The target is a YdhG-like domain-containing protein from Microbacteriaceae.

Target sequence: MRAKVTSVDEFLASLDPPQRGQVSALRRLILETAPGLVEHIKWNSPSYVHDGVDRLTMRVRHGAHPVQLILHMDTARAEDRQGRPVMPDDGGLVRWVSDIRGVVTIESSMLTGSGTDLSRVIGRRLRTR

Starting minibinder: SRQEIIRALAKIAAISADRLNVILDALEEAGDKSPEIQKLAKDLQESIDALYEFVMDYETGEL

Computed backbone of the complex, before any changes:
Amino acid sequence: MRAKVTSVDEFLASLDPPQRGQVSALRRLILETAPGLVEHIKWNSPSYVHDGVDRLTMRVRHGAHPVQLILHMDTARAEDRQGRPVMPDDGGLVRWVSDIRGVVTIESSMLTGSGTDLSRVIGRRLRTR
Amino acid sequence: SRQEIIRALAKIAAISADRLNVILDALEEAGDKSPEIQKLAKDLQESIDALYEFVMDYETGEL
């Protein structure tokens, strides 16, 4: 069980080393891709604000669960769980749970090098309304 | 709607977590080591965490 955290640095300090490394790498990739994002804690998890709205949220569970990155599209309206995604996903990295909410399951290969497909997904998210 | 109720639960959990941190900080500063209060605070923190997990299950499509 994690304590209540107030910063992403504190959140990282609460993780076991393998997850801390992976979350640190994901954090670095997000901020390098979009340096203007505002980082904070929402629902005891790292979250990233673009134009005043949380657009990227991490889900980090204990144990063998992979880290997930949640994409929040047009959150001003109710989601359509039967609708087509509002954002194209050329690489197939995103599992769409509704037309406006997607999930990327993080793998180590996504986080190495200059970042490629994941950086592209993040950049496209932030250029999509 | 179900989505609205889930989002409201997330807000309640967030407010409760913020208030609990303030209380825990105040107890630590006062040197209050009451095991009964510490247990209640820990149980509340676990409930808040469970609410966050429920909301996240919804957000990731597991509900």

Nothing here is measured in a lab: every structure and every outcome is a computer prediction.

## Variant 1: Q3E+E59P

The Q3E+E59P variant is predicted to bind far less strongly than its parent sequence, the starting design. In the parent, binder Gln3 hydrogen-bonds to the backbone of target Glu79, while binder Glu59 rests against target Trp43 and forms a salt bridge with target Arg101. The variant cannot be placed reliably. Charge repulsion at position 3 and a helix-breaking proline at 59 are both plausible causes.

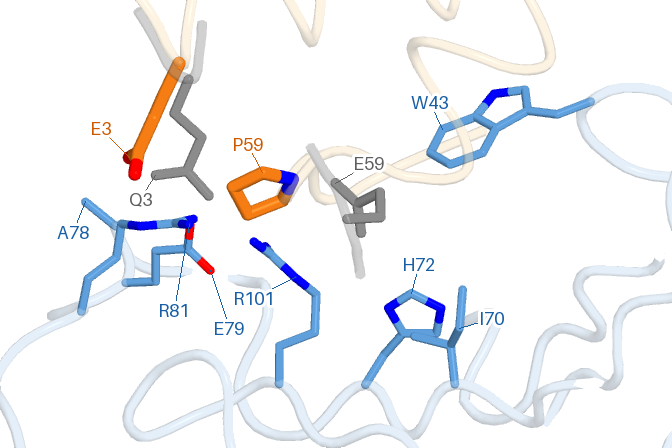
Q3E+E59P laid onto the parent's pose, with old side chains in gray, new ones in orange and target residues, including Trp43, Glu79 and Arg101, in blue. Dashes in these pictures mark polar contacts in a single prediction; the text goes by what most predictions agree on, which may be fewer bonds.

## Variant 2: E59R+G61L

With E59R+G61L, the binder's predicted affinity falls. No dependable bound structure emerges. Arginine at 59 would put a positive charge beside target Arg101, and leucine may crowd target Arg95 and Val97, which binder Gly61 only grazes.

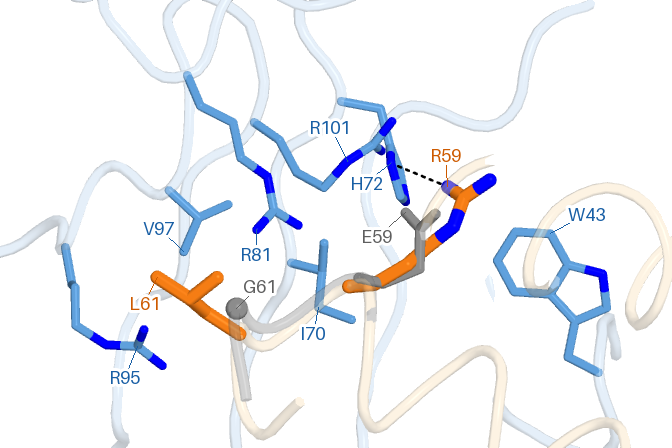
E59R+G61L with target Trp43, Arg95, Val97 and Arg101.

## Variant 3: L24Y

Against the parent sequence, the L24Y variant wins on predicted affinity. Leu24, in the binder's first helix, has no lasting contact with the target, but the longer tyrosine reaches target Met1 and Arg2. Binder Leu20 and Asn21 gain contacts nearby, suggesting that the broad ring helps settle the target's N-terminus along the helix. L24Y is carried forward.

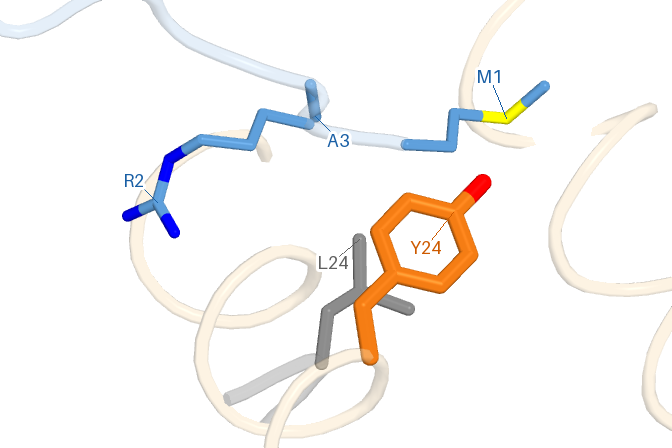
L24Y with target Met1, Arg2 and Ala3.

## Variant 4: T60H+E62Y

According to the prediction, T60H+E62Y makes the binder worse at holding the target. Binder Thr60 hydrogen-bonds to target Arg59 and nestles against target Ile70 and Val103, whereas histidine lies by target Trp43 and His72 in a shifted pose. Binder Tyr62 gives up glutamate's salt bridges to target Arg59 and Arg61. Either change could be responsible.

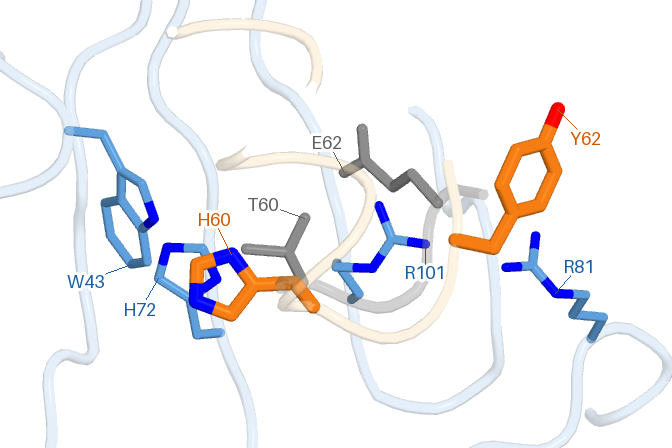
T60H+E62Y, with the old binder laid onto the new pose, near target Trp43, His72 and Arg81.

## Variant 5: A17E+Q45S

Assessed for binding, A17E+Q45S is predicted to hold on more strongly than the parent sequence. Binder position 17 trades contact with target Ala3 for a salt bridge to target Lys4, and the short Ser45 in the binder's second helix lets go of target Met1 and Ala3. Target Lys4 also pairs with binder Asp49 in place of Asp18, so rearranged charge pairing may explain the gain. Both mutations are kept.

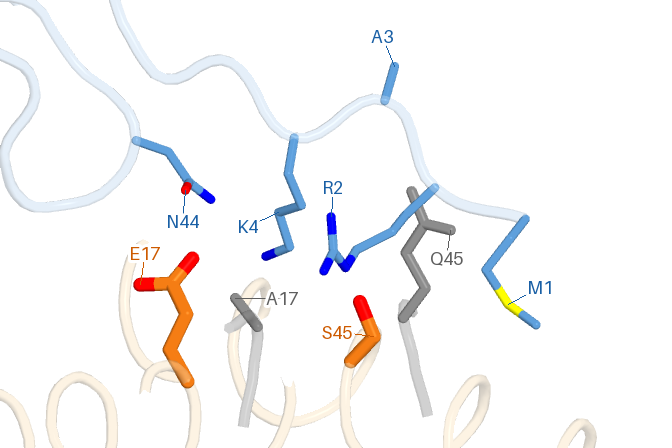
A17E+Q45S with target Met1, Ala3, Lys4 and Asn44.

## Variant 6: A14D+L63F

When A14D+L63F is introduced, computed affinity rises. Binder Asp14 brushes target Trp43, where alanine had no regular partner, and the binder's terminal Phe63 turns a faint contact with target Arg81 into a backbone hydrogen bond. Since binder Glu62 also loses its salt bridges, the contacts do not clearly explain the result. Both mutations join the parent sequence.

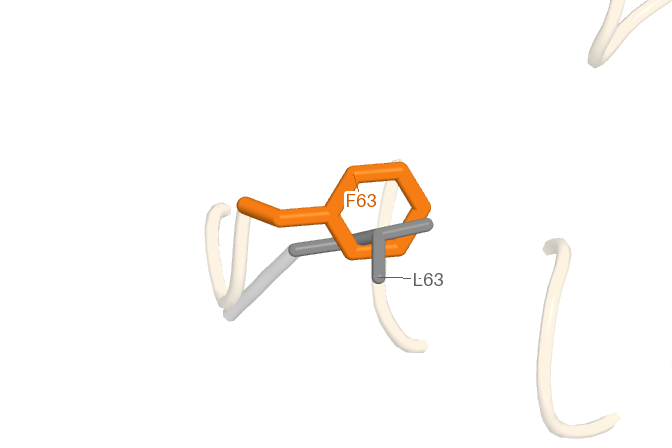
L63F, with no target residue near enough to be drawn.

## Variant 7: M56W+Y58S

Compared with the parent sequence, M56W+Y58S loses heavily on predicted affinity. Binder Met56 fits among target Trp43, Arg59 and Ile70, and binder Tyr58 hydrogen-bonds to target Glu79 and Arg101. The variant has no trustworthy pose. A rigid tryptophan may not fit where flexible methionine does, and serine is probably too short to reach the tyrosine's partners.

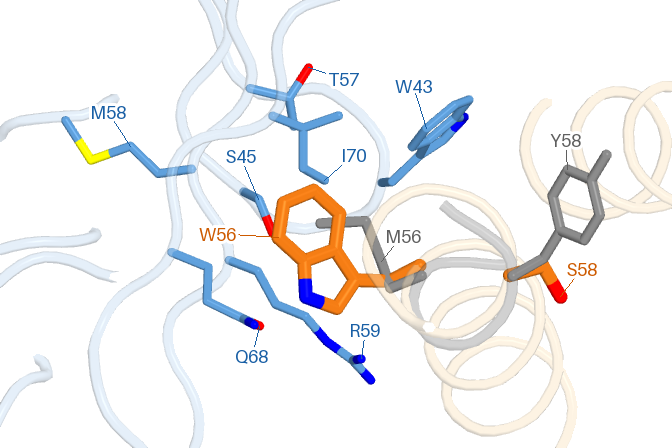
M56W+Y58S laid onto the parent's pose, with target Trp43, Arg59 and Ile70.

## Variant 8: Y24R+E59H

Y24R+E59H is expected to leave the binder far worse at holding the target. Binder Arg24 abandons the tyrosine's contact with target Arg2, perhaps through like-charge repulsion. Binder His59 still lies against target Trp43 and Arg101, but without a salt bridge. The lost negative charge is a suspect, as it is with proline and arginine at this position.

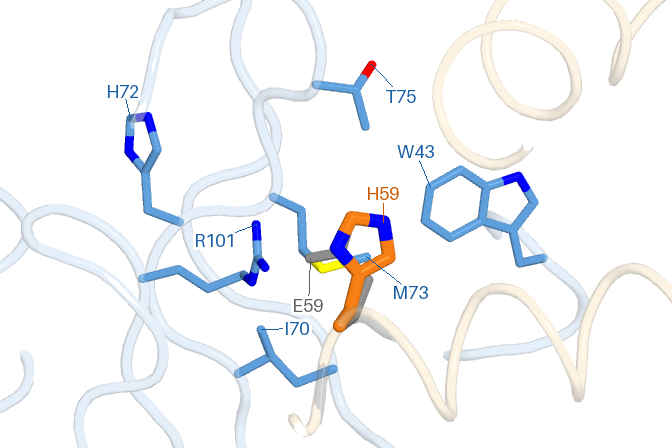
E59H with target Trp43, Met73 and Arg101.

## Variant 9: Y52L+D57Q

The Y52L+D57Q variant is modelled as binding much less strongly than the parent sequence. Its placement is uncertain, leaving only the old contacts as clues. Leucine removes the ring that binder Tyr52 lays against target Trp43 and Asn44, and glutamine removes the charge that pairs binder Asp57 with target Arg59.

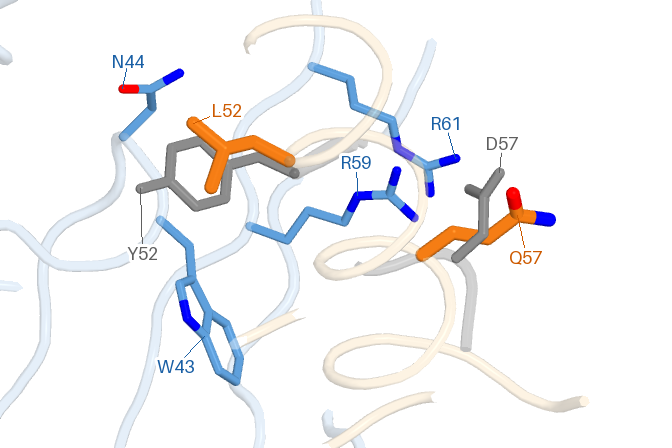
Y52L+D57Q laid onto the parent's pose, with target Trp43, Asn44, Arg59 and Arg61.

## Variant 10: S45K+E53V

Modified by S45K+E53V, the binder drops in predicted affinity. Binder Lys45 gains contact with target Ala3 but brings a positive charge toward the target's basic N-terminus. Binder Val53 loses glutamate's salt bridge and backbone hydrogen bond to target Arg59, and valine is also a poorer helix former. Both mutations may contribute.

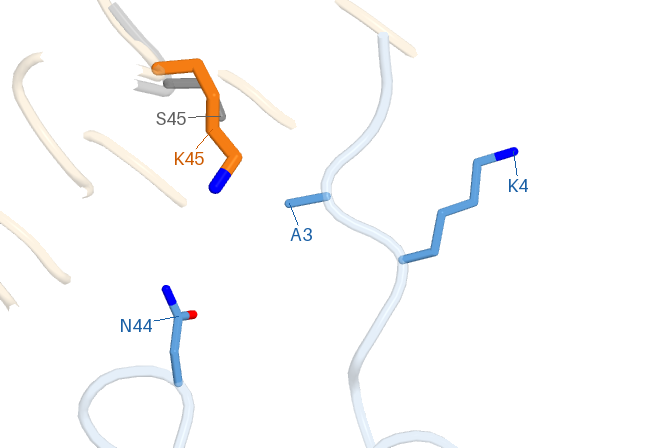
S45K with target Ala3, Lys4 and Asn44.

## Variant 11: S45Q

Against the parent sequence, S45Q roughly ties on predicted affinity. Binder Gln45 rests against target Lys4, which serine only skims, but the added contact seems to be worth little. The parent keeps Ser45.

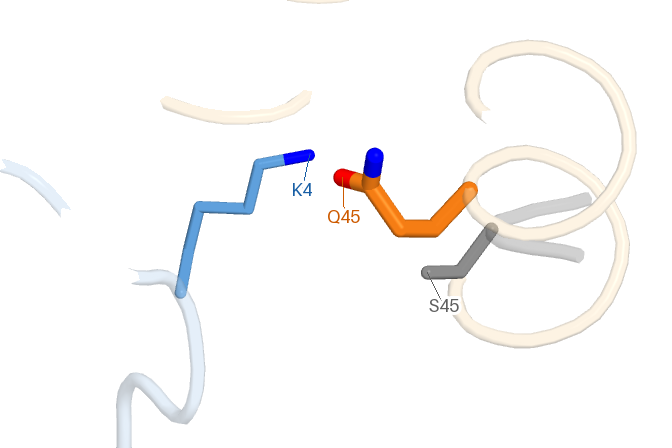
S45Q with target Lys4.

## Variant 12: R7Y+Y58Q

In the prediction, R7Y+Y58Q greatly weakens the binder's hold. Binder Arg7 hydrogen-bonds to the backbone of target Thr75, while tyrosine meets target Glu79, Ser98 and Asp99 in an altered pose. Binder Gln58 keeps none of its predecessor's contacts with target Glu79 and Arg101. This again suggests that Tyr58 matters, although the mutation is not isolated.

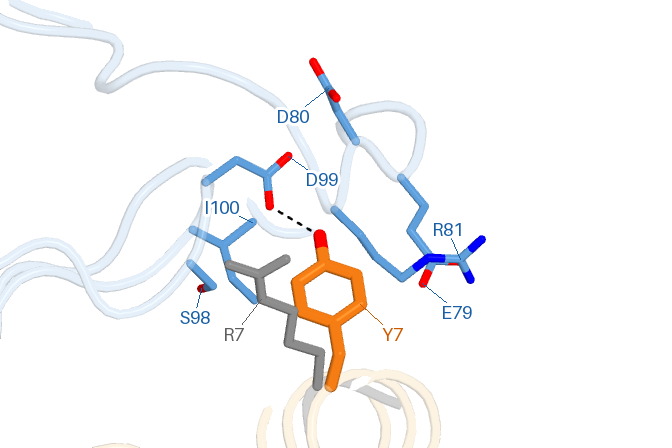
R7Y, with the old binder laid onto the new pose, near target Glu79, Ser98 and Asp99.

## Variant 13: E17Q+Q38L

The E17Q+Q38L variant is computed to bind about as strongly as the parent sequence, which stays unchanged. Binder Gln17 replaces the salt bridge to target Lys4 with a hydrogen bond, and binder position 38, previously out of contact, just reaches target Met1. A negative charge at 17 appears dispensable in this background.

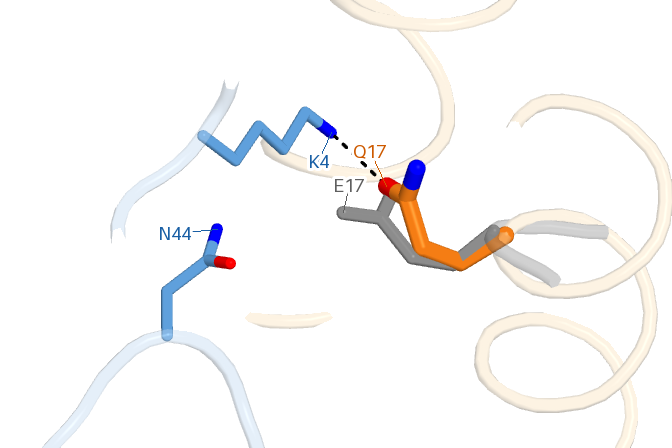
E17Q with target Lys4 and Asn44.

## Variant 14: E17A+Q45

With E17A+S45Q, predicted affinity rises, and both mutations are carried forward. Binder Ala17 gives up its salt bridge and tucks against target Ala3 and Lys4, while binder Gln45 also meets that alanine. Binder Asp14 now pairs with target Lys4 and hydrogen-bonds to the backbone of target Trp43.

S45Q alone was neutral, which points to E17A or the combination. The pair exactly reverses variant 5, yet both steps are favored. A likely reason is that the binder has since acquired Asp14, which can take over the lysine when position 17 is small.

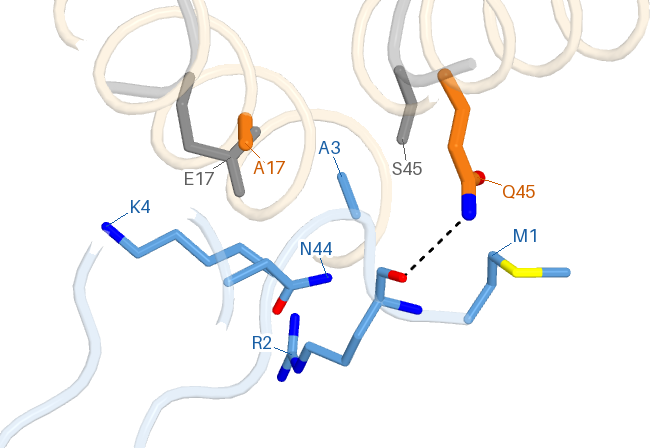
E17A+S45Q with target Ala3, Lys4 and Asn44.

## Variant 15: Y58W+G61W

Set beside the parent sequence, Y58W+G61W loses on computed affinity. Binder Trp58 contacts target Trp43, Met73 and Arg101 but lacks the tyrosine's hydrogen bonds to target Glu79 and Arg101. Binder Trp61, like the glycine before it, hardly engages the target. Aromatic bulk seems a poor substitute for those polar contacts.

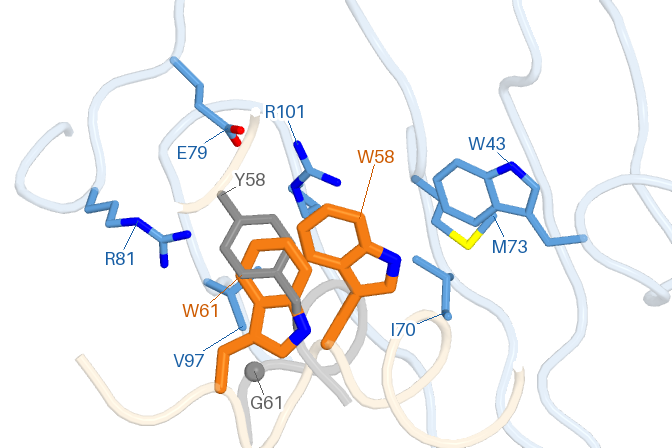
Y58W+G61W with target Trp43, Met73, Glu79, Arg81 and Arg101.

## Variant 16: D18Q+E53D

According to the prediction, D18Q+E53D loosens the binder's grip. Neutral binder Gln18 still touches target Lys4 but cannot form aspartate's salt bridge. Binder Asp53 keeps its charge yet exchanges the salt bridge to target Arg59 for a backbone hydrogen bond, presumably because it is shorter than glutamate. Either lost pairing could account for the decline.

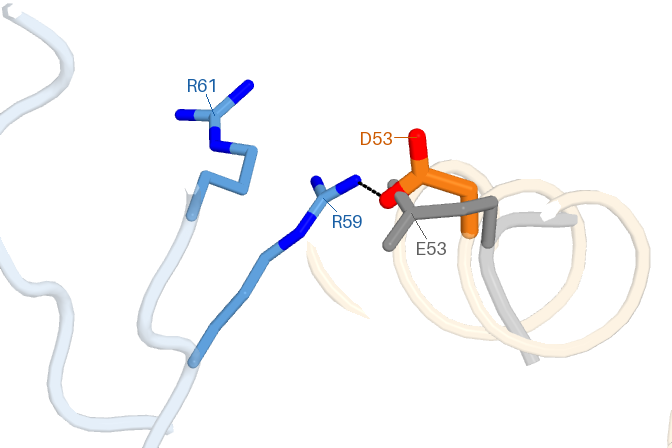
E53D with target Arg59 and Arg61.

## Variant 17: T60F

The T60F variant is predicted to bind less strongly than the parent sequence. Binder Phe60 retains threonine's contacts with target Arg59, Gln68, Ile70 and Val103 and adds target Leu69, but loses the hydrogen bond to the arginine. Some contacts of the binder's first helix disappear too. This single mutation suggests that the site prefers a small side chain with a hydroxyl.

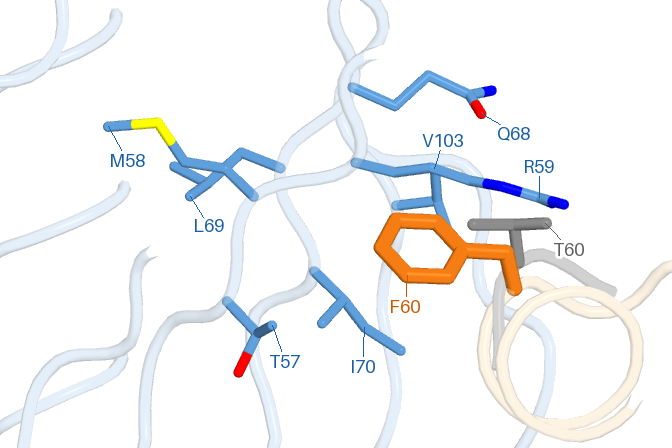
T60F with target Arg59, Gln68, Leu69, Ile70 and Val103.

## Variant 18: A17L+D18L

When the binder carries A17L+D18L, its modelled affinity falls sharply. Both leucines touch target Lys4, but the salt bridge from binder Asp18 is gone, and binder Tyr24 and Asp25 lose hold of target Arg2. Bulky, greasy side chains probably suit this charged stretch poorly.

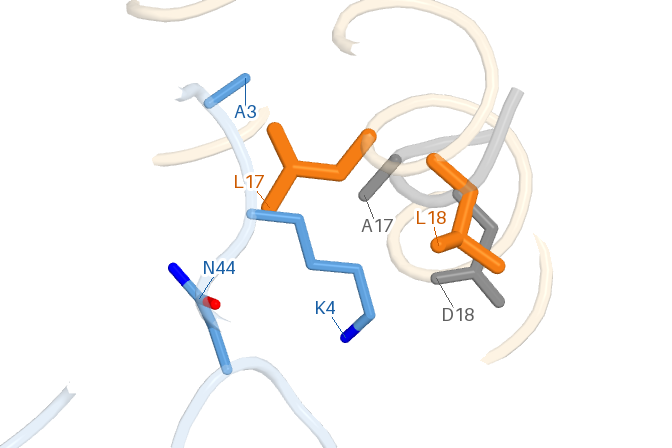
A17L+D18L with target Ala3, Lys4 and Asn44.

## The final design

Variant 14 is the best overall, with a confidently modelled interface and far better predicted binding than the start. Because positions 17 and 45 return to their original residues, its net change is A14D+L24Y+L63F.

Final sequence: SRQEIIRALAKIADISADRLNVIYDALEEAGDKSPEIQKLAKDLQESIDALYEFVMDYETGEF

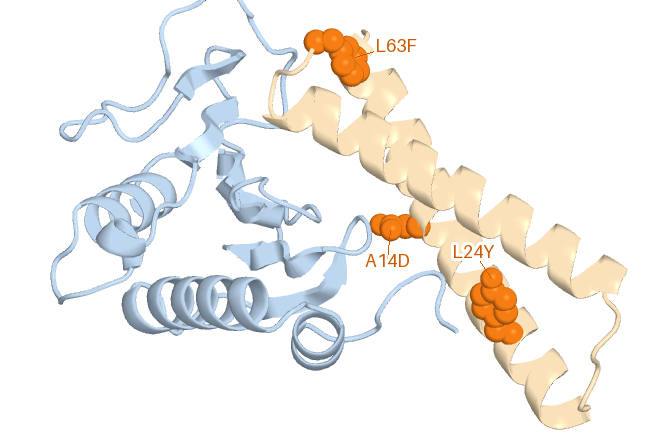
The whole final complex, with the target in pale blue, the binder in pale orange and the side chains that differ from the start as orange spheres.

## What this target wants

The predictions favor acidic side chains that can reach the target's positive charges: binder Asp14 and Asp18 for target Lys4, binder Asp25 for target Arg2, binder Glu53 and Asp57 for target Arg59, and binder Glu59 for target Arg101. With Asp14 present, a small alanine is preferred over another acid at binder position 17.

They also favor a close fit around target Trp43, supplied by binder Ala10, Tyr52, Val55 and Met56, and a hydrogen-bonding tyrosine at binder position 58. The cleanest evidence, from single mutations, supports an aromatic Tyr24 on the binder facing the target's N-terminus, and a compact, polar Thr60 facing its strands.

The changes to avoid, by these predictions, are removing the binder's charges at 18, 53, 57 or 59, shortening its Glu53, replacing its tyrosines at 24, 52 or 58, and adding bulk at 56, 60 or 61. Most of these warnings come from paired mutations, so each position's share remains an inference.